The target is a putative pyruvate, phosphate dikinase regulatory protein from bacteria, or possibly one domain of it.

Target sequence: MASLPRKLKIIIISDGTGETATAISRAIMTQFPDREVYFTRFKNVRTTEQVDAIFTEAAIHHDLIIYTIVTSELRDYIGDVARNRHVRALDLIGHALTAFSNYFEQEPKSEPGLLHAVNDDYFKRVAAMEFTLNHDDGRNLETLSLADVVLIGISRTGKTPLSVYLSQHGVKVVNVPLIKGTEIPESLFQIDQRKIFALTINPDALLEIRRKRLTTLGASNHTGDYAEQSKVIEELEWANDLFSENKRWPIFNVTDKAIEETASEILRLLNMRKNNIFKQSKRNEERED

Starting minibinder: RDRDRDRDRDRDRERNRRTPRIIVRKAKKLFKEALEDGGITEEDLEAFTSNLDEFLEFAEIFM

Predicted starting complex, target first:
């Protein structure tokens, strides 16, 4: 039966962005294709004063209020105001929160914006991975200062898989290979030196990795054991001398460590630096009126 | 009201879903090359690939 094509006017009250309530409402409206809906969204609603203003200034001109509020006190307040003012209201999340709370036998976190925080983390990880893949093996050094971490080290210290692993955690990485006999890029010395993380490895472990690679390629070096050991020692000594001349560079020995272990060490150091900045910022906010 | 902002979000969501697939493909290639060169183990490759697949699955569920 055709009814009047009246646009349904809905207020969305959200303690976050309102995207959840909007998405659910749009999904529902696909079942009523000859109907139109107009949404007025009130975002970041956290106080009873904000609720009162919405009901005083806007609710009388709308057909329905839909709300997604994770804190029970404000959610109950909205329900009470709606009843007292005879406004139709729909709580999209409270029943579900109660049902899951009863099932899990635990209280919900009741922290607004948790879904938005998950999305921000995702975008940070995507950006970091894209950046890191574009800066592998010394490429695009013009943007070196945008990196969170610059990995340096000789061949077979695991720079590439480590950089990709770190980027999955939202860290922008640039790899700068160290090759004995070539010049070190000048731009490396022009950035914040605390961002430069040096990788080293014990000589015996490096010799084993290189011998395994030769075996995999079908090559055998019968006459070069002493010369190969001497070259490995010279290369490591050269790299370690460079690191000792640049004492602001944190040094990580990767011997007998999984890449996840080395990554965890780096992430802990970065987190310590971030926490110091956060503490200073929080003190400033508390001192401001 | 918010019509232009809603269209911009829809275009961003579509781009955001395609971009992670490209990134994951490139990262898997680099992990495979590291395995072939002896820089990681087969166990490492399996773990790293699983992490990338979980990241991609998250993107498709929540984006």
């Amino acid at each position: 039966m055709a009814s009047l094509p009246r646009k349904l006017k809905i207020i969305i009250i959200s303690d976050g962005t309102g995207e959840t309530a909007t998405a659910i409402s749009r999904a529902i409206m696909t079942q009523f294709p000859d109907r139109e809906v107009y949404f007025t969204r009130f975002k970041n609603v956290r106080t009873t004063e904000q609720v009162d203003a919405i009901f005083t200034e806007a609710a009388i001109h709308h057909d329905l209020i839909i709300y997604t509020i994770v804190t029970s006190e404000l959610r109950d307040y909205i329900g009470d105001v709606a009843r007292n003012r005879h406004v139709r209201a729909l709580d999209l999340i409270g029943h579900a929160l109660t049902a899951f709370s009863n099932y899990f036998e635990q209280e919900p976190k009741s922290e607004p914006g948790l879904l938005h925080a998950v999305n921000d983390d995702y975008f940070k990880r995507v950006a970091a991975m894209e950046f890191t893949l574009n800066h592998d093996d010394g490429r695009n050094l013009e943007t070196l200062s945008l990196a969170d971490v610059v990995l340096i080290g000789i061949s077979r210290t695991g720079k590439t898989p480590l950089s990709v692993y770190l980027s999955q955690h939202g860290v922008k990485v640039v790899n700068v290979p160290l090759i004995k006999g070539t010049e070190i890029p000048e731009s490396l010395f022009q950035i914040d030196q605390r961002k430069i993380f040096a990788l080293t490895i014990n000589p015996d472990a490096l010799l084993e990795i290189r011998r395994k690679r030769l075996t995999t390629l079908g090559a055998s070096n019968h006459t070069g054991d002493y010369a190969e050991q001497s070259k490995v020692i010279e290369e490591l000594e050269w790299a370690n001398d460079l690191f000792s001349e640049n004492k602001r560079w944190p040094i990580f020995n990767v011997t007998d460590k999984a890449i996840e272990e080395t990554a965890s060490e780096i992430l802990r150091l970065l987190n310590m630096r971030k926490n110091n900045i956060f503490k200073q910022s929080k003190r400033n906010e508390e001192r401001e009126d | 009201r918010d019509r232009d902002r809603d269209r911009d979000r829809d275009r961003d969501r579509e781009r955001n879903r395609r971009t992670p697939r490209i990134i994951v493909r490139k990262a898997k290639k680099l992990f495979k090359e590291a395995l072939e060169d002896g820089g990681i183990t087969e166990e490492d490759l399996e773990a790293f690939t699983s992490n990338l697949d979980e990241f991609l699955e998250f993107a498709e569920i929540f984006m």

Every structure and binding outcome here comes from prediction, and none has been measured.

What happens when the starting design, our first baseline, takes I23F and F55Y together? The mutant is predicted to weaken binding greatly. In the baseline, the binder's Ile23 rests against target Met129 and Glu130, and its Phe55 against Tyr122, Arg125, Val126 and Met129. Both substitutions add bulk beside Met129, so crowding is plausible, but the mutant has no reliable placement and neither can be blamed alone.

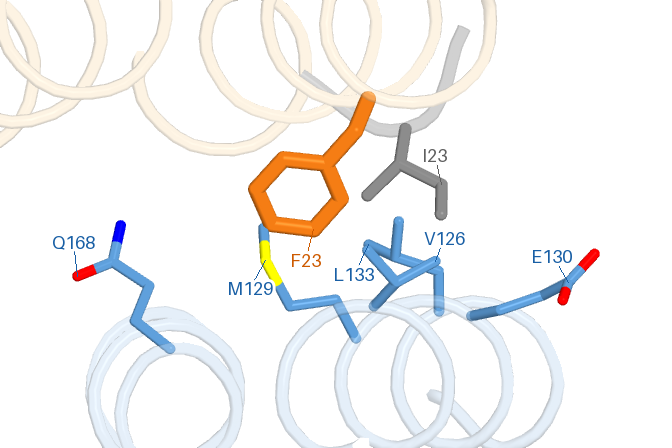
I23F overlaid on the earlier pose near target Val126, Met129, Glu130 and Leu133, with the old side chain gray, the new one orange and target residues blue. The close-ups each come from a single predicted structure, whose polar contacts are dashed; the description keeps to bonds found in a majority of the models.

What about N16S, in the binder's first helix? Predicted binding stays about the same. Asn16 touches target Phe123, while the shorter serine finds no lasting partner. That contact seems dispensable, though a new salt bridge from binder Asp37 to target Arg213 may compensate. The baseline stays.

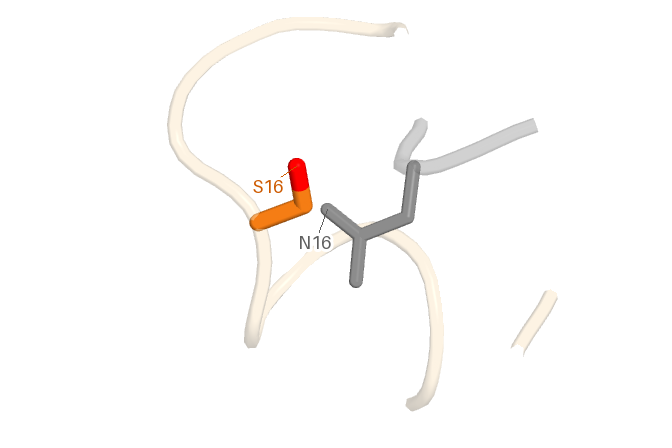
N16S, with the old binder overlaid on the new pose and no target residue near enough to draw.

How does F55Q fare in the second helix? It is computed to be unfavorable. A flexible, polar amide replaces the ring that lay across target Tyr122, Arg125, Val126 and Met129, and the complex can no longer be modelled with confidence. This largely nonpolar patch probably needs the ring's greasy face.

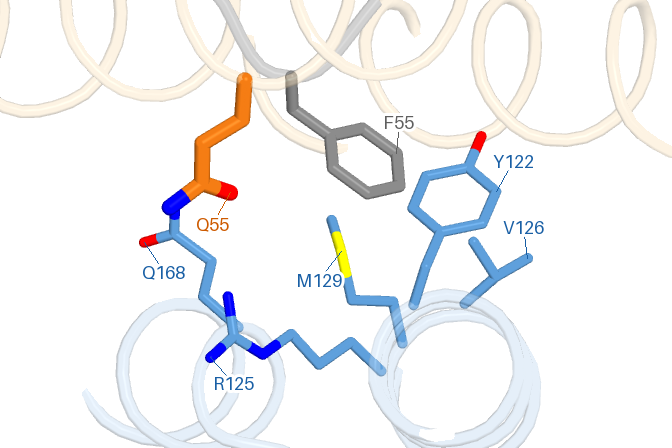
F55Q with target Tyr122, Arg125, Val126, Met129 and Gln168.

Does R13M make a difference? Hardly any is predicted. Arg13, in the first helix, has no regular partner, whereas methionine reaches target Glu19 and Phe123. Elsewhere, binder Phe62 meets target Leu115, and binder Met63 leaves target Asn119. Added contacts need not add up to a gain, and the baseline is unchanged.

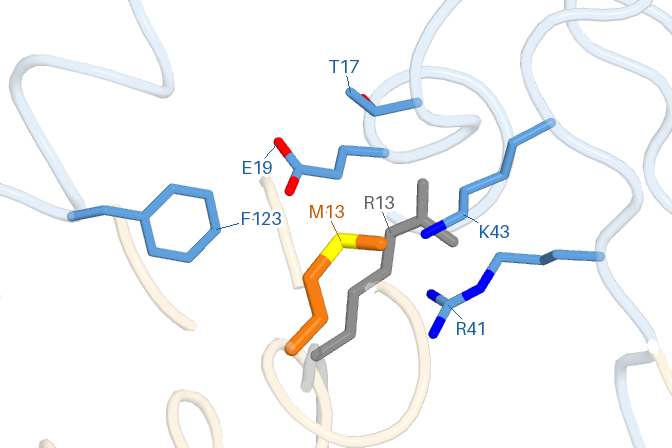
R13M near target Glu19 and Phe123, with the old binder overlaid on the new pose.

What do R1Y and P20V do as a pair? They are predicted to strengthen binding greatly. At the binder's tip, Arg1 had no stable contact, and tyrosine lies against target Thr40 and Phe42. In the first helix, Pro20 touched target Tyr122, and valine sits on Val126 instead. Binder Asp10 also gains a salt bridge to target Arg26, and binder Lys26 a hydrogen bond to target Asn134. This mutant alone cannot apportion the credit, and both substitutions enter the baseline.

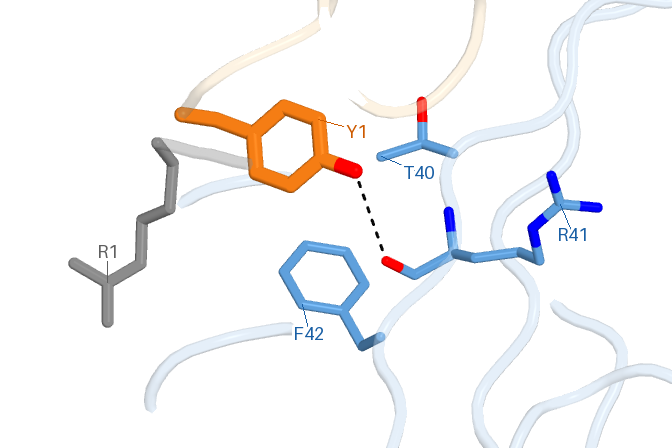
R1Y beside target Thr40, Arg41 and Phe42, with the old binder overlaid on the new pose.

What if Y1R restores the arginine? The computed result is essentially unchanged. The contacts with target Thr40 and Phe42 vanish, as does the binder's Asp10 salt bridge, so the earlier gain appears to belong to P20V. Valine offers a compact nonpolar surface and, unlike proline, a backbone NH to support the helix. The baseline keeps Tyr1 and Val20.

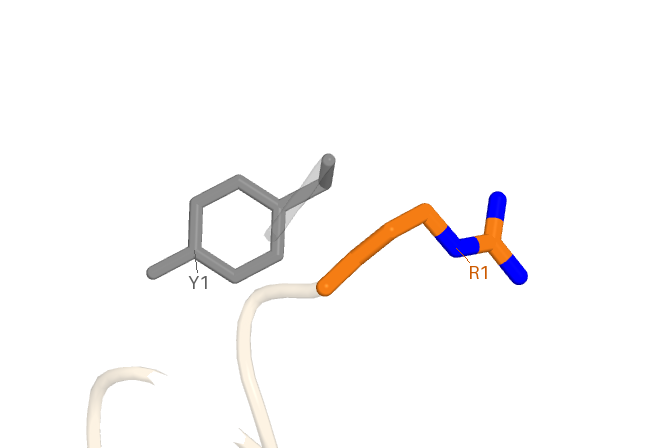
Y1R, with the old binder overlaid on the new pose and no target residue within drawing range.

Where does combining F31R with F58Q lead? The pair is computed to be strongly unfavorable. Phe31, in the first helix, covered target Pro161 and Val164, and Phe58, in the second, leaned on target Tyr122. The mutant yields no trustworthy pose. Charged or polar groups presumably suit these surfaces poorly, but we cannot separate the two effects.

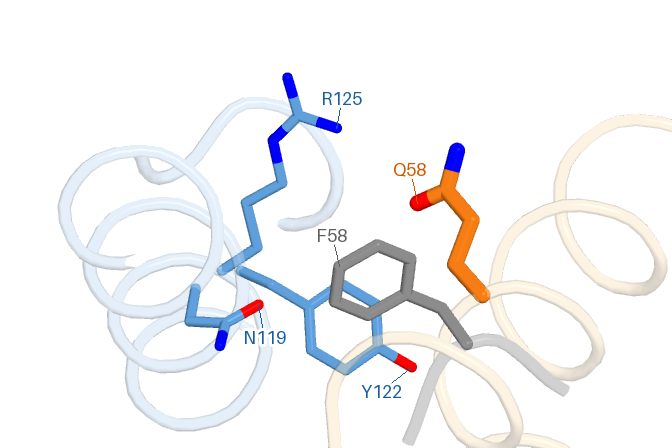
F58Q with target Asn119, Tyr122 and Arg125.

And V20L, which adds a single carbon? It is predicted to weaken binding sharply. Valine nestled against target Val126, while with leucine no dependable complex emerges. Both are hydrophobic, and leucine generally favors helices, so the likely issue is fit: the longer side chain may not find room.

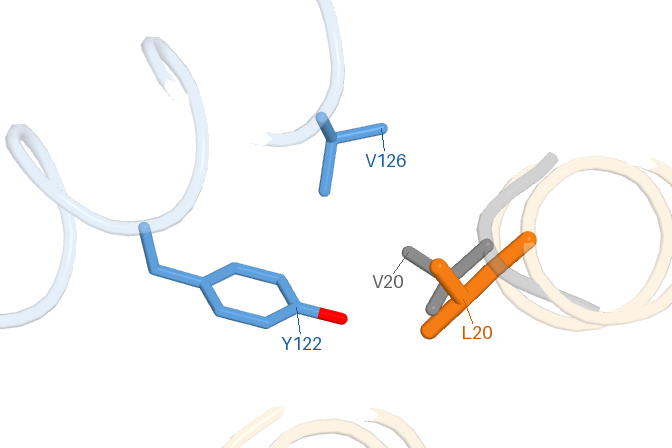
V20L next to target Tyr122 and Val126.

What comes of G39E, in the loop between the binder's helices? This substitution is computed to be favorable. Glycine made no consistent contact, but glutamate lies along target Arg156, Gly158 and Pro161 and hydrogen-bonds to the backbone of Gly158. A carboxylate accepts hydrogen bonds well, and the nearby arginine probably welcomes its charge. Glu39 joins the baseline.

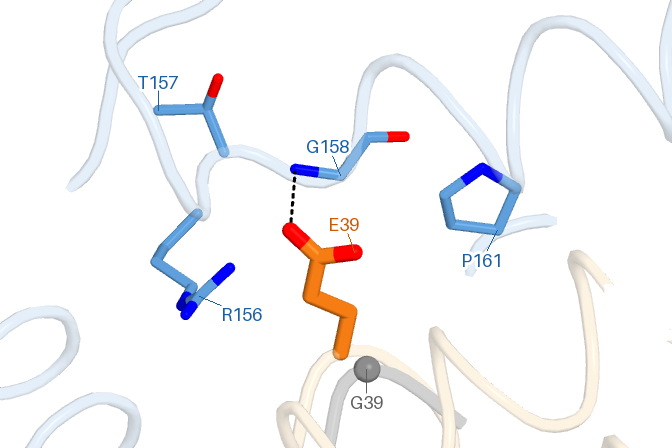
G39E with target Arg156, Thr157, Gly158 and Pro161.

Does it matter if the first helix carries K26R? The prediction barely moves. Lysine already touches target Leu133 and hydrogen-bonds to Asn134. Arginine does both and adds a hydrogen bond to the Leu133 backbone. Either long, basic side chain seems adequate, and Lys26 stays.

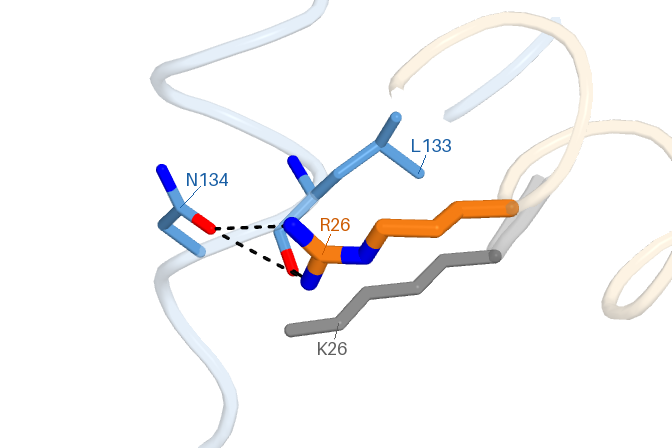
K26R beside target Leu133 and Asn134.

What about its neighbor, with A27S? This one is computed to be neutral. Alanine only grazes target Met129, Leu133 and Val164, and serine does likewise. The small hydroxyl apparently neither helps nor intrudes, so the baseline retains Ala27.

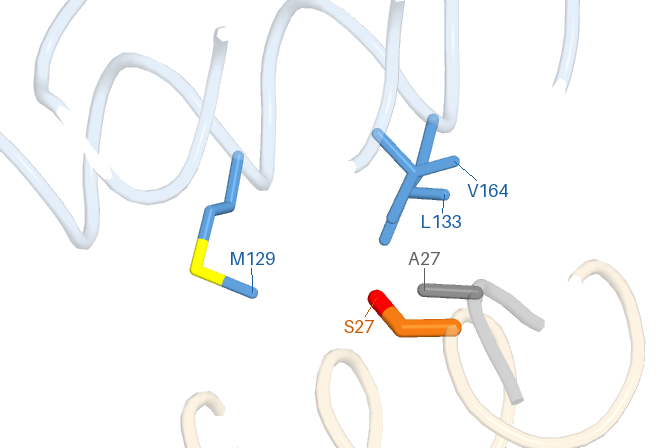
A27S near target Met129, Leu133 and Val164.

How does a mutant with both E39G and F55Y behave? A large weakening of binding is predicted. Glycine gives up the loop's hold on target Arg156, Gly158 and Pro161. Tyr55 keeps the phenylalanine's partners and adds a hydrogen bond to the backbone of target Gln168, but the pose shifts and binder Ala59 loses target Tyr122. Removing Glu39 undoes a known predicted gain, and the size of the drop suggests, without proving, that the hydroxyl costs something too.

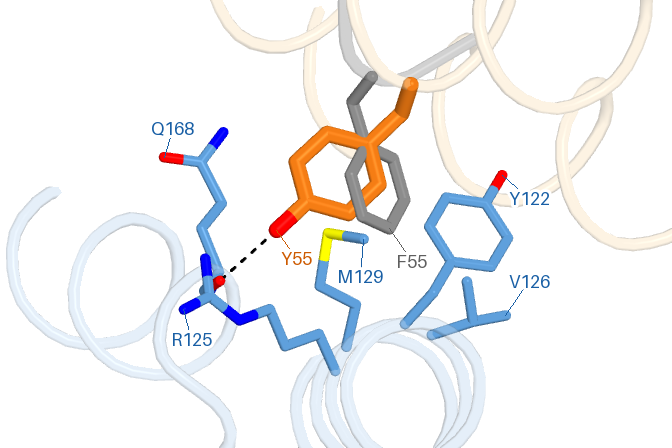
F55Y among target Tyr122, Arg125, Val126, Met129 and Gln168, with the old binder overlaid on the new pose.

What does F55H do on its own? It is computed to be very unfavorable. Of the phenylalanine's partners, histidine keeps only target Arg125, losing Tyr122, Val126 and Met129, and binder Ile23 slips off Val126 as well. A ring alone is evidently not enough, and this one is probably too small and polar.

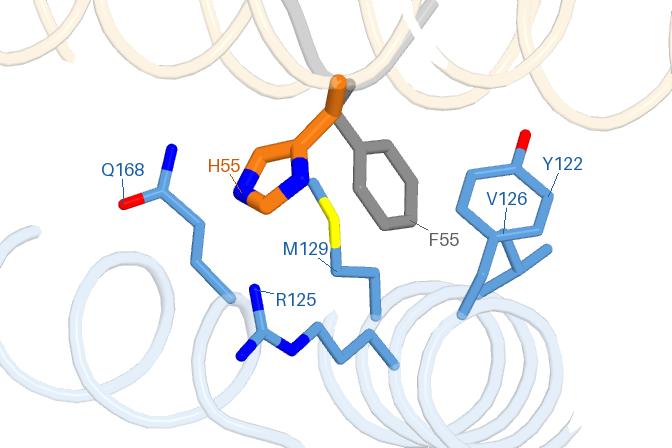
F55H with target Tyr122, Arg125, Val126, Met129 and Gln168.

What is the effect of F31P? Binding is predicted to weaken severely. The ring that covered target Pro161 and Val164 is gone, and the model finds no convincing arrangement. Proline may also distort the first helix, so lost packing and a disturbed backbone are both possible causes.

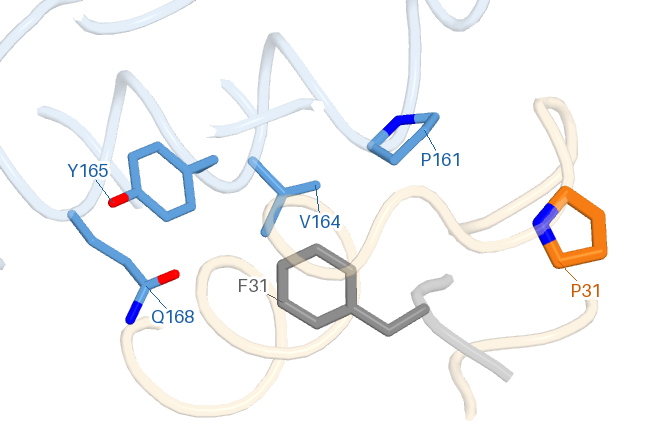
F31P overlaid on the earlier pose near target Pro161, Val164, Tyr165 and Gln168.

The best design overall carries R1Y, P20V and G39E. Its interface is modelled with confidence, and it is predicted to bind far more strongly than the start.

Final sequence: YDRDRDRDRDRDRERNRRTVRIIVRKAKKLFKEALEDGEITEEDLEAFTSNLDEFLEFAEIFM

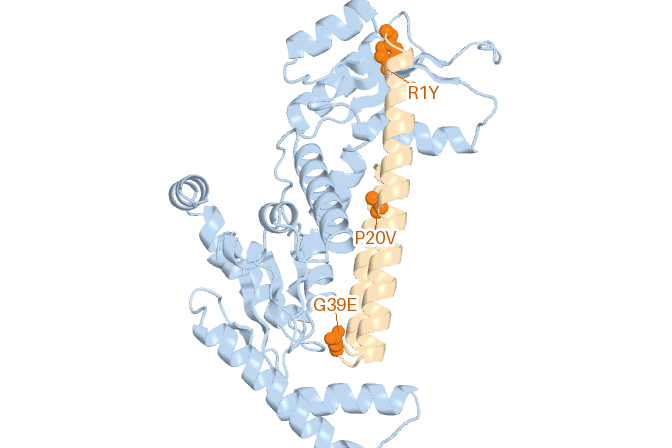
The whole final complex, with the target pale blue, the binder pale orange and side chains that differ from the start as orange spheres.

So what does this target want from a binder? The predictions favor nonpolar side chains of well-matched size: valine at binder position 20 against target Val126, and phenylalanine at 55 across Tyr122, Arg125, Val126 and Met129. They also favor keeping binder Phe31 on target Pro161 and Val164. Binder Ile23 and Phe58 belong to this interface too, though neither was changed alone, and the untested Phe48 lies on target Tyr165, Ile259 and Glu260.

Around target Arg156, the models favor acidic residues, with binder Glu39 bonding to the Gly158 backbone and binder Asp37 bridging to Arg156 and Arg213. Binder position 26 takes lysine or arginine, and positions 1, 13, 16 and 27 tolerate the alternatives tried. The predictions argue against proline or leucine at 20, proline at 31, and glutamine, histidine or probably tyrosine at 55.